Fitting a nanobody to a plant DNA N(6)-methyladenine demethylase

This site mixes exposed leucines and valines with lysines, carboxylates and backbone groups. A binder has to cover the greasy parts without stranding polar atoms that were well served by water. The target is a DNA N(6)-methyladenine demethylase from a flowering plant, possibly a single domain of it, and the binder is a nanobody. All structures and binding effects here are computed, not measured.

Target: MVLLKNYLSFSDQVNILKTCRDLGLGPGGFYQPGYREGASLHLKMMCLGKNWDPEKSAYEDIRSMDSVKPPMIPAEFNQLVEKAIHDSRGLIERNHKTRNAASQLPLMSPDICIVNFYSATGKLGLHQDRDETPESLKKGLPVVSFSIGNTAEFLYSDERDPENADKVLLESGDVLIFGGKSRHIFHGVKAILPDTTPHALLEETNFRPGRLNLTFRQY

Starting nanobody: QVQLVESGGGSVQAGGSLRLSCAASGVTLSGNTVGWFRQAPGKQREFVAAIFSTGGRTYYADSVKGRFTITRDNAKNTMYLQMDSLKPEDTAVYYCNALAEVRGGLYYNYWGQGTQVTVSS

The two are predicted to dock like this:
Amino acid sequence: MVLLKNYLSFSDQVNILKTCRDLGLGPGGFYQPGYREGASLHLKMMCLGKNWDPEKSAYEDIRSMDSVKPPMIPAEFNQLVEKAIHDSRGLIERNHKTRNAASQLPLMSPDICIVNFYSATGKLGLHQDRDETPESLKKGLPVVSFSIGNTAEFLYSDERDPENADKVLLESGDVLIFGGKSRHIFHGVKAILPDTTPHALLEETNFRPGRLNLTFRQY
Amino acid sequence: QVQLVESGGGSVQAGGSLRLSCAASGVTLSGNTVGWFRQAPGKQREFVAAIFSTGGRTYYADSVKGRFTITRDNAKNTMYLQMDSLKPEDTAVYYCNALAEVRGGLYYNYWGQGTQVTVSS
């Protein structure tokens, strides 16, 4: 698991927020999803590229709830993701003793972006990202996570045990990448820390209180 | 070898004060996100206070805001938690935490061993 602290520039964060707000108000935009057996997630969600249905734990080309095709992933988002993976591979090579350390983090071209918005009470239980194709999962193709807005208490573990999960604070502009051996970690959001969004970001975007998270994957 | 070592825990009556220290070795606290968490018996570890890497901004959980103060002494590579107006519900093991760059841009999450704080009514 690689954490790139404050990786997204201020202008990138502004562009992502404004783009997601515009897409979120349109067709294929934000909704509050249900989850297995009638439970609801404590967040709002939209998908770019392929739609992920949390009730079915499956991807589809058309949202079953309203028969709308998800918006495309903006090309600039994909460019940021591919750059983040490239930079992470370089960091791994510089910080490890072996010449092939960068190969532990596979390359990925995203065709899925799940956008989650967490309010002050938002959370997401400990889970694995396992709904991609068997080939994608076997290769350990990375999940790339952008954090924007309020700081989150992020949980992660090798086991589905929230009592013993490790915790890290993810701040606005942070990029988290898990791939290769770390592709299947259990992870979740315990809590959002209110009023932690950088002031300049609020003033530039009029972003309402919360955390915007984008997770990029390849099906 | 990275170590975070807490000290300053103990027993105090409600309304009293304690000062916790976290001395770091093998990692620099300056410029990194550092903080305090606590765990009461039978509860999950909860956030208390942090100094964020971006801008050095301090942040406090609502339950401690106005009573607790987090500071960092970069010269001593030590972080502090001043705890005033203590309440019985502040009783917990307090852990210091650092998300710190160790080598060339990679960040690792470090925890201390914890120090007990007990507040009696």

Numbering runs sequentially along each chain, not by an antibody scheme. Each mutant is compared with the parent, the best design so far. Changes are always in the nanobody, and the contact partners named are the target's. Because changes come in pairs, neither can be credited or blamed alone.

The first mutant combines Thr54→Ile and Tyr59→Ile in CDR2. Thr54 grazes Asn6 and Glu171, while Tyr59 lies across Leu193, Pro194 and Thr196 and hydrogen-bonds to the Pro194 backbone. Predicted binding is much weaker, with no reliable complex. Two branched hydrocarbons may suit this partly polar surface poorly.

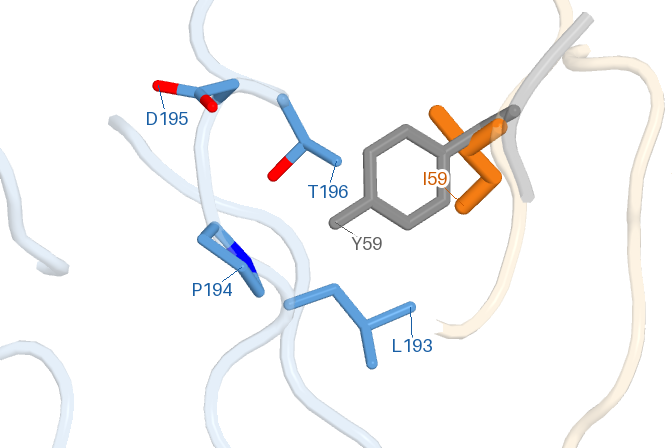
Tyr59→Ile near Leu193, Pro194 and Thr196, with the old side chain gray, the new one orange and the target blue. Throughout, dashed lines are the polar contacts of just the one model drawn; the discussion ignores those that don't recur across predictions.

Gly105→Arg and Asn109→Ser alter CDR3. Gly105 brushes Leu91, and Asn109 rests on Val168 while bonding to Asp166 and the Lys167 backbone. The mutant ranks far lower and cannot be placed with confidence. Serine may be too short to make those bonds.

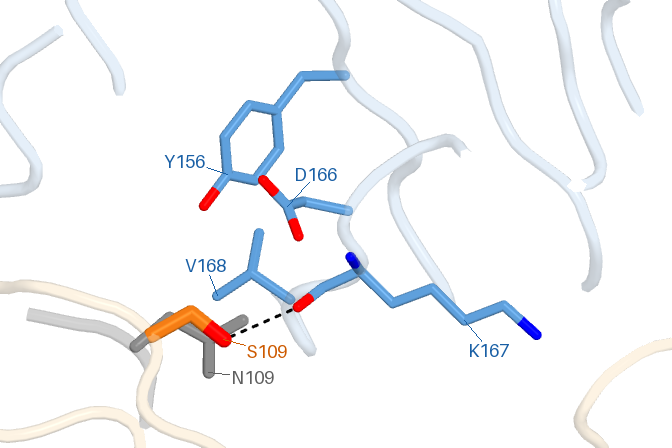
Asn109→Ser beside the target's Asp166, Lys167 and Val168.

Tyr59→Asn with Asn109→Phe replaces both the ring by Leu193 and the amide by Lys167. This comes out behind in the prediction. The nanobody binds in a different pose, with Phe109 against Pro54 and Glu55 and Asn59 skimming Glu37 and Gly38, which suggests the original site has lost important anchors.

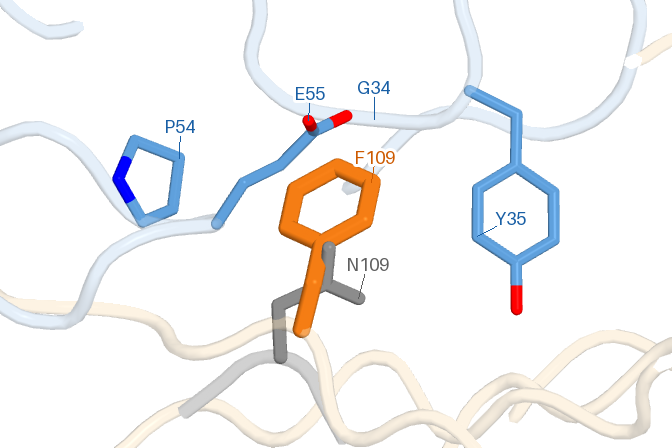
Asn109→Phe near the target's Pro54 and Glu55, with the old binder laid onto the new pose.

Ala50→Phe and Ser53→His enlarge small CDR2 residues, the first just reaching Leu169 and the second Lys5 and Glu171. The pair is computed to be strongly unfavorable, and no trustworthy pose emerges. There may be too little room for rings here.

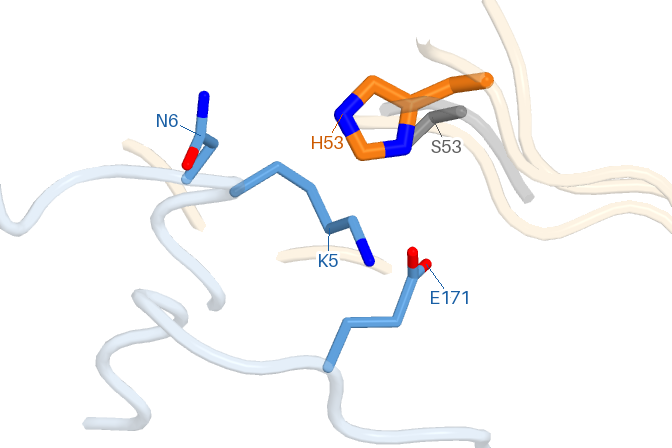
Ser53→His near Lys5, Asn6 and Glu171, laid onto the parent's pose.

In CDR3, Leu99→Pro and Tyr107→Phe change a leucine nestled among Leu3, Lys5 and Val168 and a tyrosine lying against Lys5. They are expected to hurt badly, leaving the binding mode unresolved. Proline could distort the base of the loop, although the missing hydroxyl may also matter.

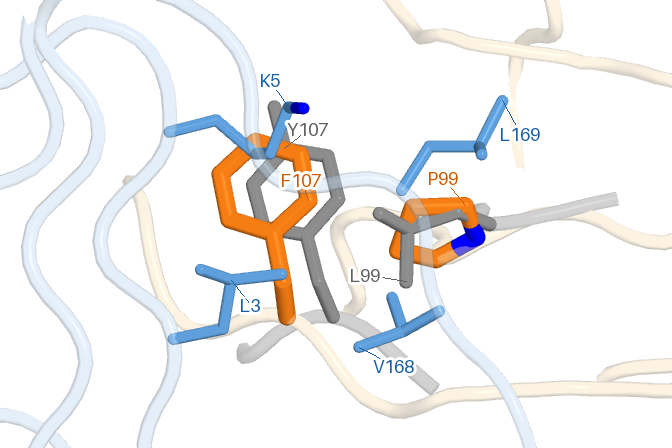
Leu99→Pro and Tyr107→Phe with the target's Leu3, Lys5, Val168 and Leu169.

Ser53→Leu and Tyr59→Asp change the serine near Glu171 and the ring covering Leu193. The result ranks far lower, without a credible complex. A carboxylate against leucine would plausibly be costly to desolvate.

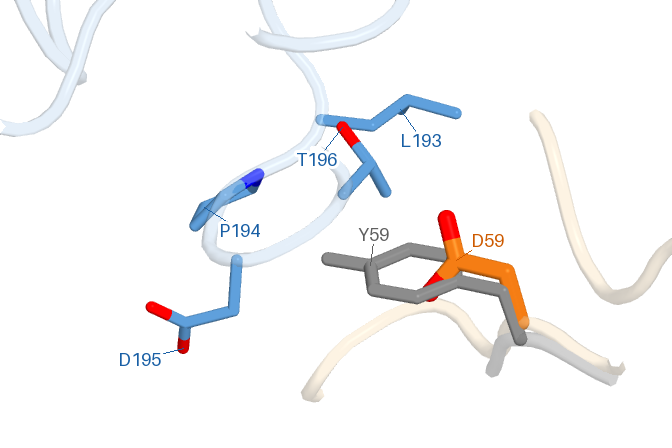
Tyr59→Asp near Leu193, Pro194 and Asp195, laid onto the parent's pose.

The same positions, with the same parental contacts, next take Ser53→Asp and Tyr59→Trp. Predicted binding is much weaker and the placement uncertain. Aspartate could repel Glu171, and the indole may be too large.

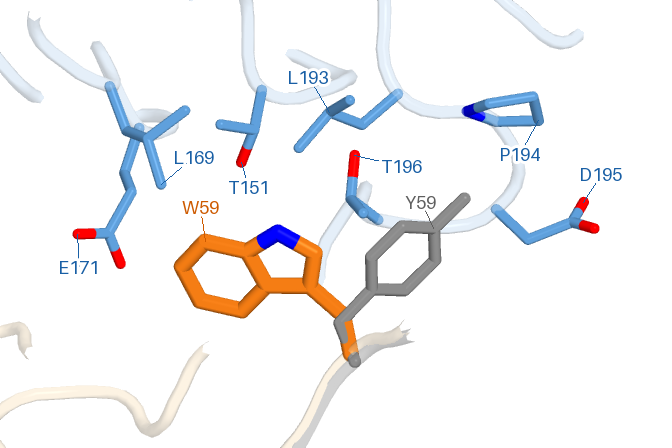
Tyr59→Trp near Leu169, Leu193 and Thr196, laid onto the parent's pose.

Thr33→Pro in CDR1 is paired with Phe52→Tyr in CDR2. Thr33 hydrogen-bonds to Glu171, and Phe52 sits among Thr151, Glu171 and Thr196. The prediction puts this far behind, with no dependable pose. Proline cannot donate that bond, and the added hydroxyl may crowd position 52.

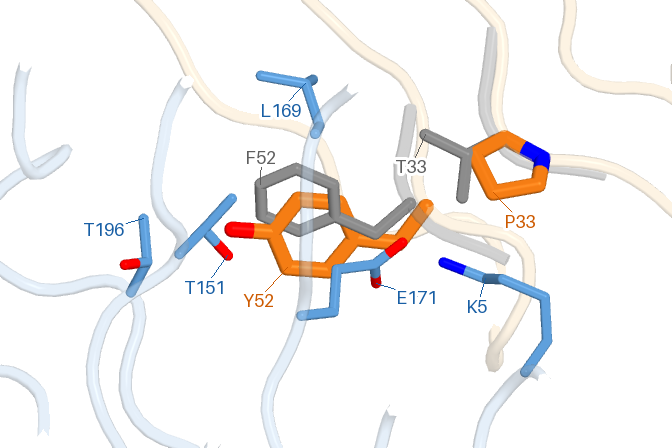
Thr33→Pro and Phe52→Tyr near Thr151, Glu171 and Thr196, laid onto the parent's pose.

Thr54→Tyr and Leu99→Gln replace the threonine grazing Asn6 and Glu171 and the leucine among Leu3, Lys5 and Val168. The pair is computed to be strongly favorable and becomes the parent. Tyr54 reaches Pro198, while Gln99 contacts Val168 and Leu169 and bonds to the Leu169 backbone. The binder's Ser53 gains a bond to Asn6, and its Asn109 loses the one to Asp166. Glutamine may help by satisfying a strand backbone group that leucine could only cover.

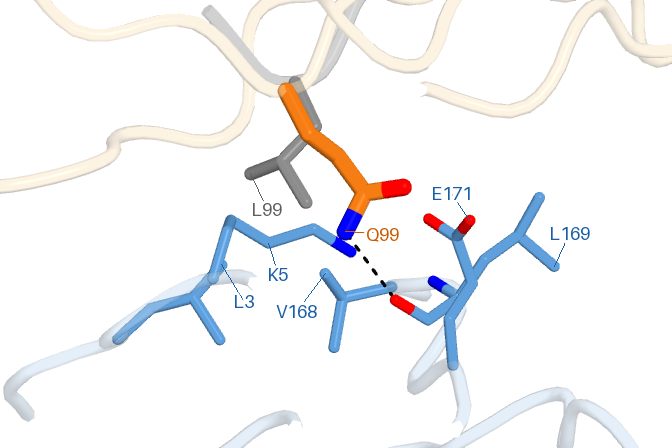
Leu99→Gln beside the target's Lys5, Val168 and Leu169.

Phe52→Leu and Tyr59→Pro remove the rings lying against Thr151 and Glu171 and against Leu193 and Pro194, both also touching Thr196. This mutant comes out ahead in the prediction and is carried forward. Leu52 keeps the same partners, and Pro59 still meets Leu193 and Thr196, without the Pro194 bond. That bond is evidently dispensable here. Compact nonpolar groups may seat the loop better, though the contacts do not explain why proline fares differently from isoleucine.

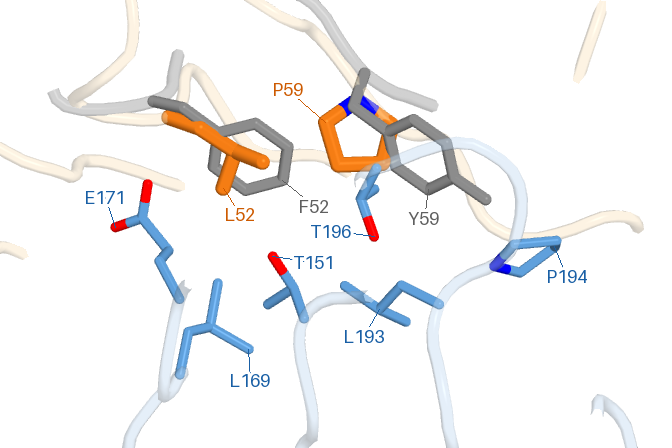
Phe52→Leu and Tyr59→Pro against Thr151, Glu171, Leu193 and Thr196.

Next come Tyr54→Phe and Leu106→Phe. In this parent, Tyr54 lies by Asn6, Glu171 and Ser172, bonding to Asp174 and the Ser172 backbone, while CDR3's Leu106 touches Leu91 and Asn95. Predicted binding is weaker. Phe54 contacts Pro198 and loses both bonds, whereas Phe106 adds Val2 and Ile92. The extra nonpolar contact may not repay the lost hydroxyl.

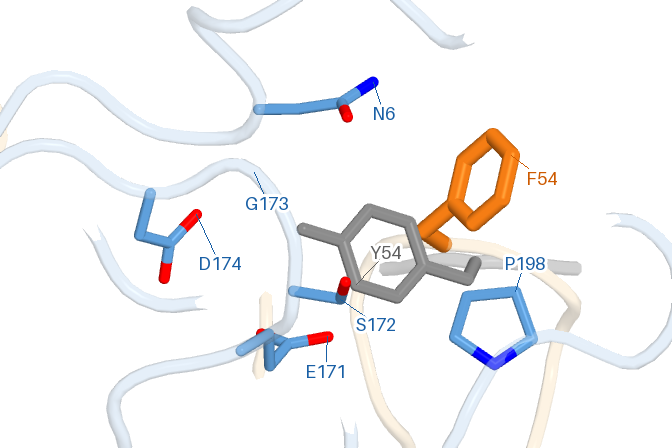
Tyr54→Phe near the target's Ser172, Asp174 and Pro198.

Tyr54→Ser and Gly105→Trp change that same hydrogen-bonded tyrosine and a glycine skirting Leu3, Leu4 and Leu91. The mutant ranks higher and takes over as parent. Ser54 bonds to Glu171 through side chain and backbone. Trp105 settles against Leu4 and Tyr7 and pairs its backbone with Lys5, to which the binder's Gln99 now also bonds. Serine probably preserves a useful donor, while the indole covers surface that glycine left open.

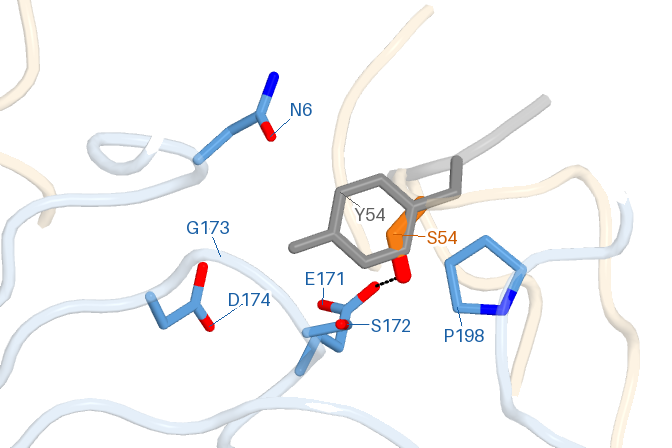
Tyr54→Ser near the target's Asn6, Glu171 and Ser172.

Leu52→Glu and Asn109→His replace the leucine among Thr151, Glu171 and Thr196 and the amide bonded to the Lys167 backbone. They are expected to hurt severely, and no convincing complex forms. Glutamate would put like charges together, and histidine may miss the bond's geometry.

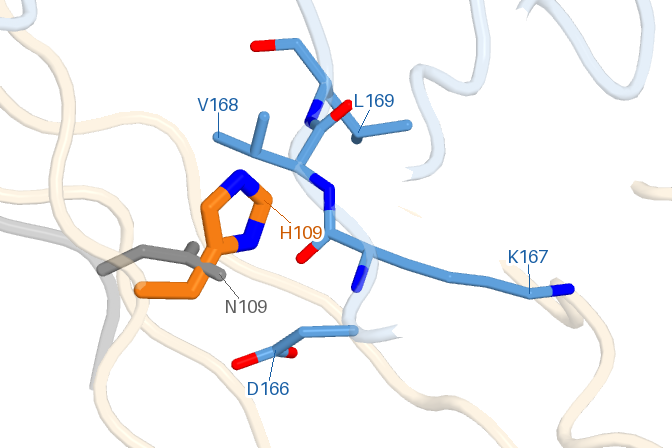
Asn109→His near Asp166, Lys167 and Val168, laid onto the parent's pose.

Leu52→Phe restores the original ring beside Thr151 and Glu171, while Gly104→Ala alters a CDR3 glycine just within reach of Leu91. This ranks far lower, with no reliable pose. Earlier parents accommodated Phe52, so either the surrounding fit has changed or the loop needs glycine's flexibility.

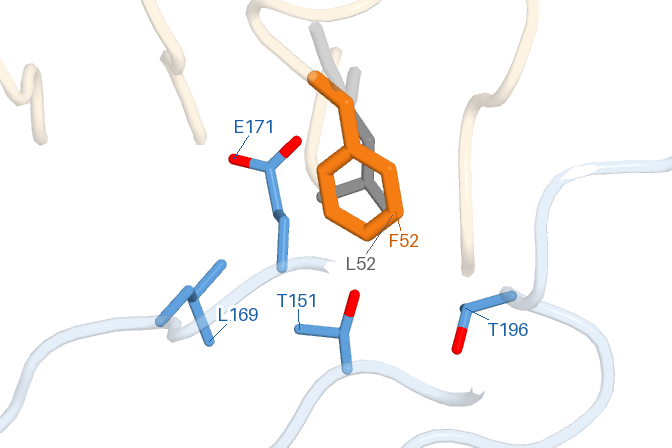
Leu52→Phe among the target's Thr151, Glu171 and Thr196.

Thr33→Ile and Asn109→Pro replace residues bonded to Glu171 and the Lys167 backbone, respectively. Predicted binding is much weaker. Ile33 touches Leu169 and Glu171, and Pro109 stays on Val168, but both bonds vanish, as do those from the binder's Ser54 to Glu171. Stranded polar groups are the likely cost.

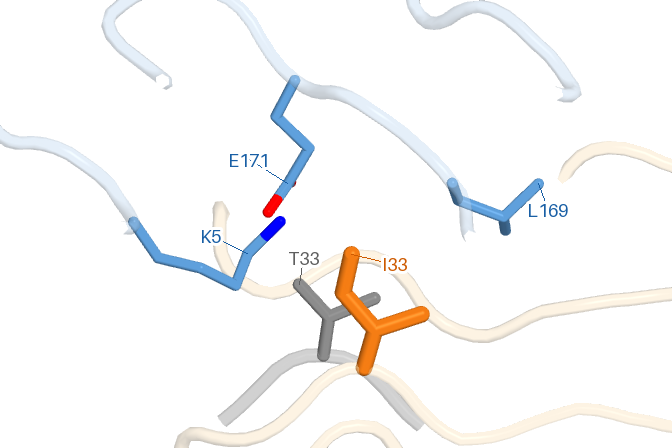
Thr33→Ile beside the target's Leu169 and Glu171.

Leu52→Trp and Ser53→Asp change the leucine between Thr151 and Thr196 and a serine whose backbone now bonds to Glu171. The pair is computed to be highly unfavorable, and its placement is unresolved. Crowding and charge repulsion are both plausible.

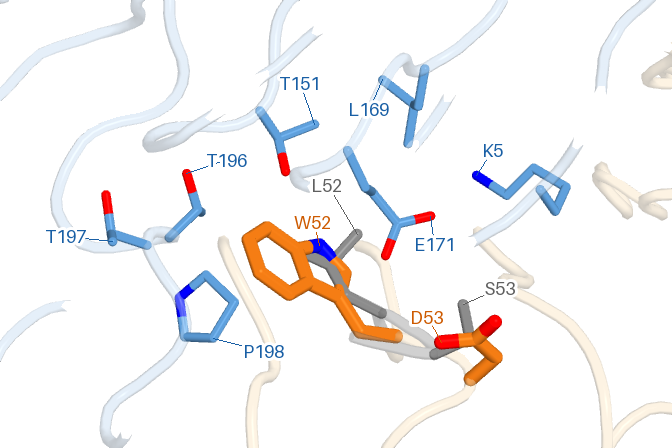
Leu52→Trp and Ser53→Asp near Thr151, Glu171 and Thr196, laid onto the parent's pose.

The best design overall carries Phe52→Leu, Thr54→Ser, Tyr59→Pro, Leu99→Gln and Gly105→Trp. It ranks far above the start, with a confidently modelled interface.

Final nanobody: QVQLVESGGGSVQAGGSLRLSCAASGVTLSGNTVGWFRQAPGKQREFVAAILSSGGRTPYADSVKGRFTITRDNAKNTMYLQMDSLKPEDTAVYYCNAQAEVRGWLYYNYWGQGTQVTVSS

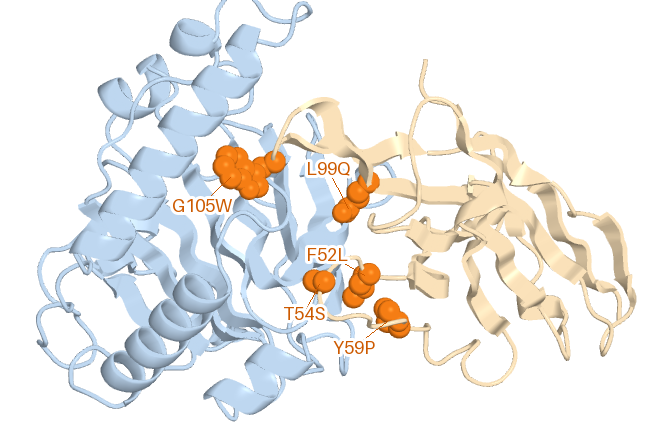
The final complex, with the target pale blue, the binder pale orange and the changed side chains as orange spheres.

The predictions favor small hydrogen-bond donors around the target's Glu171, supplied by the binder's Thr33, Ser53 and Ser54, and amides at binder positions 99 and 109 to meet the Leu169 and Lys167 backbone. They favor compact nonpolar Leu52 and Pro59 over the target's Thr151, Leu193 and Thr196, and a large Trp105 against its Leu4 and Tyr7. Framework residues Phe37, Phe47 and Trp111 stay throughout, covering the target's Lys167 and Leu169. With the caution that every change had a partner, the predictions argue against acids near Glu171 or Leu193, added bulk at binder positions 50, 52 and 53, and trading the hydrogen bonds of Thr33 or Asn109 for hydrocarbon.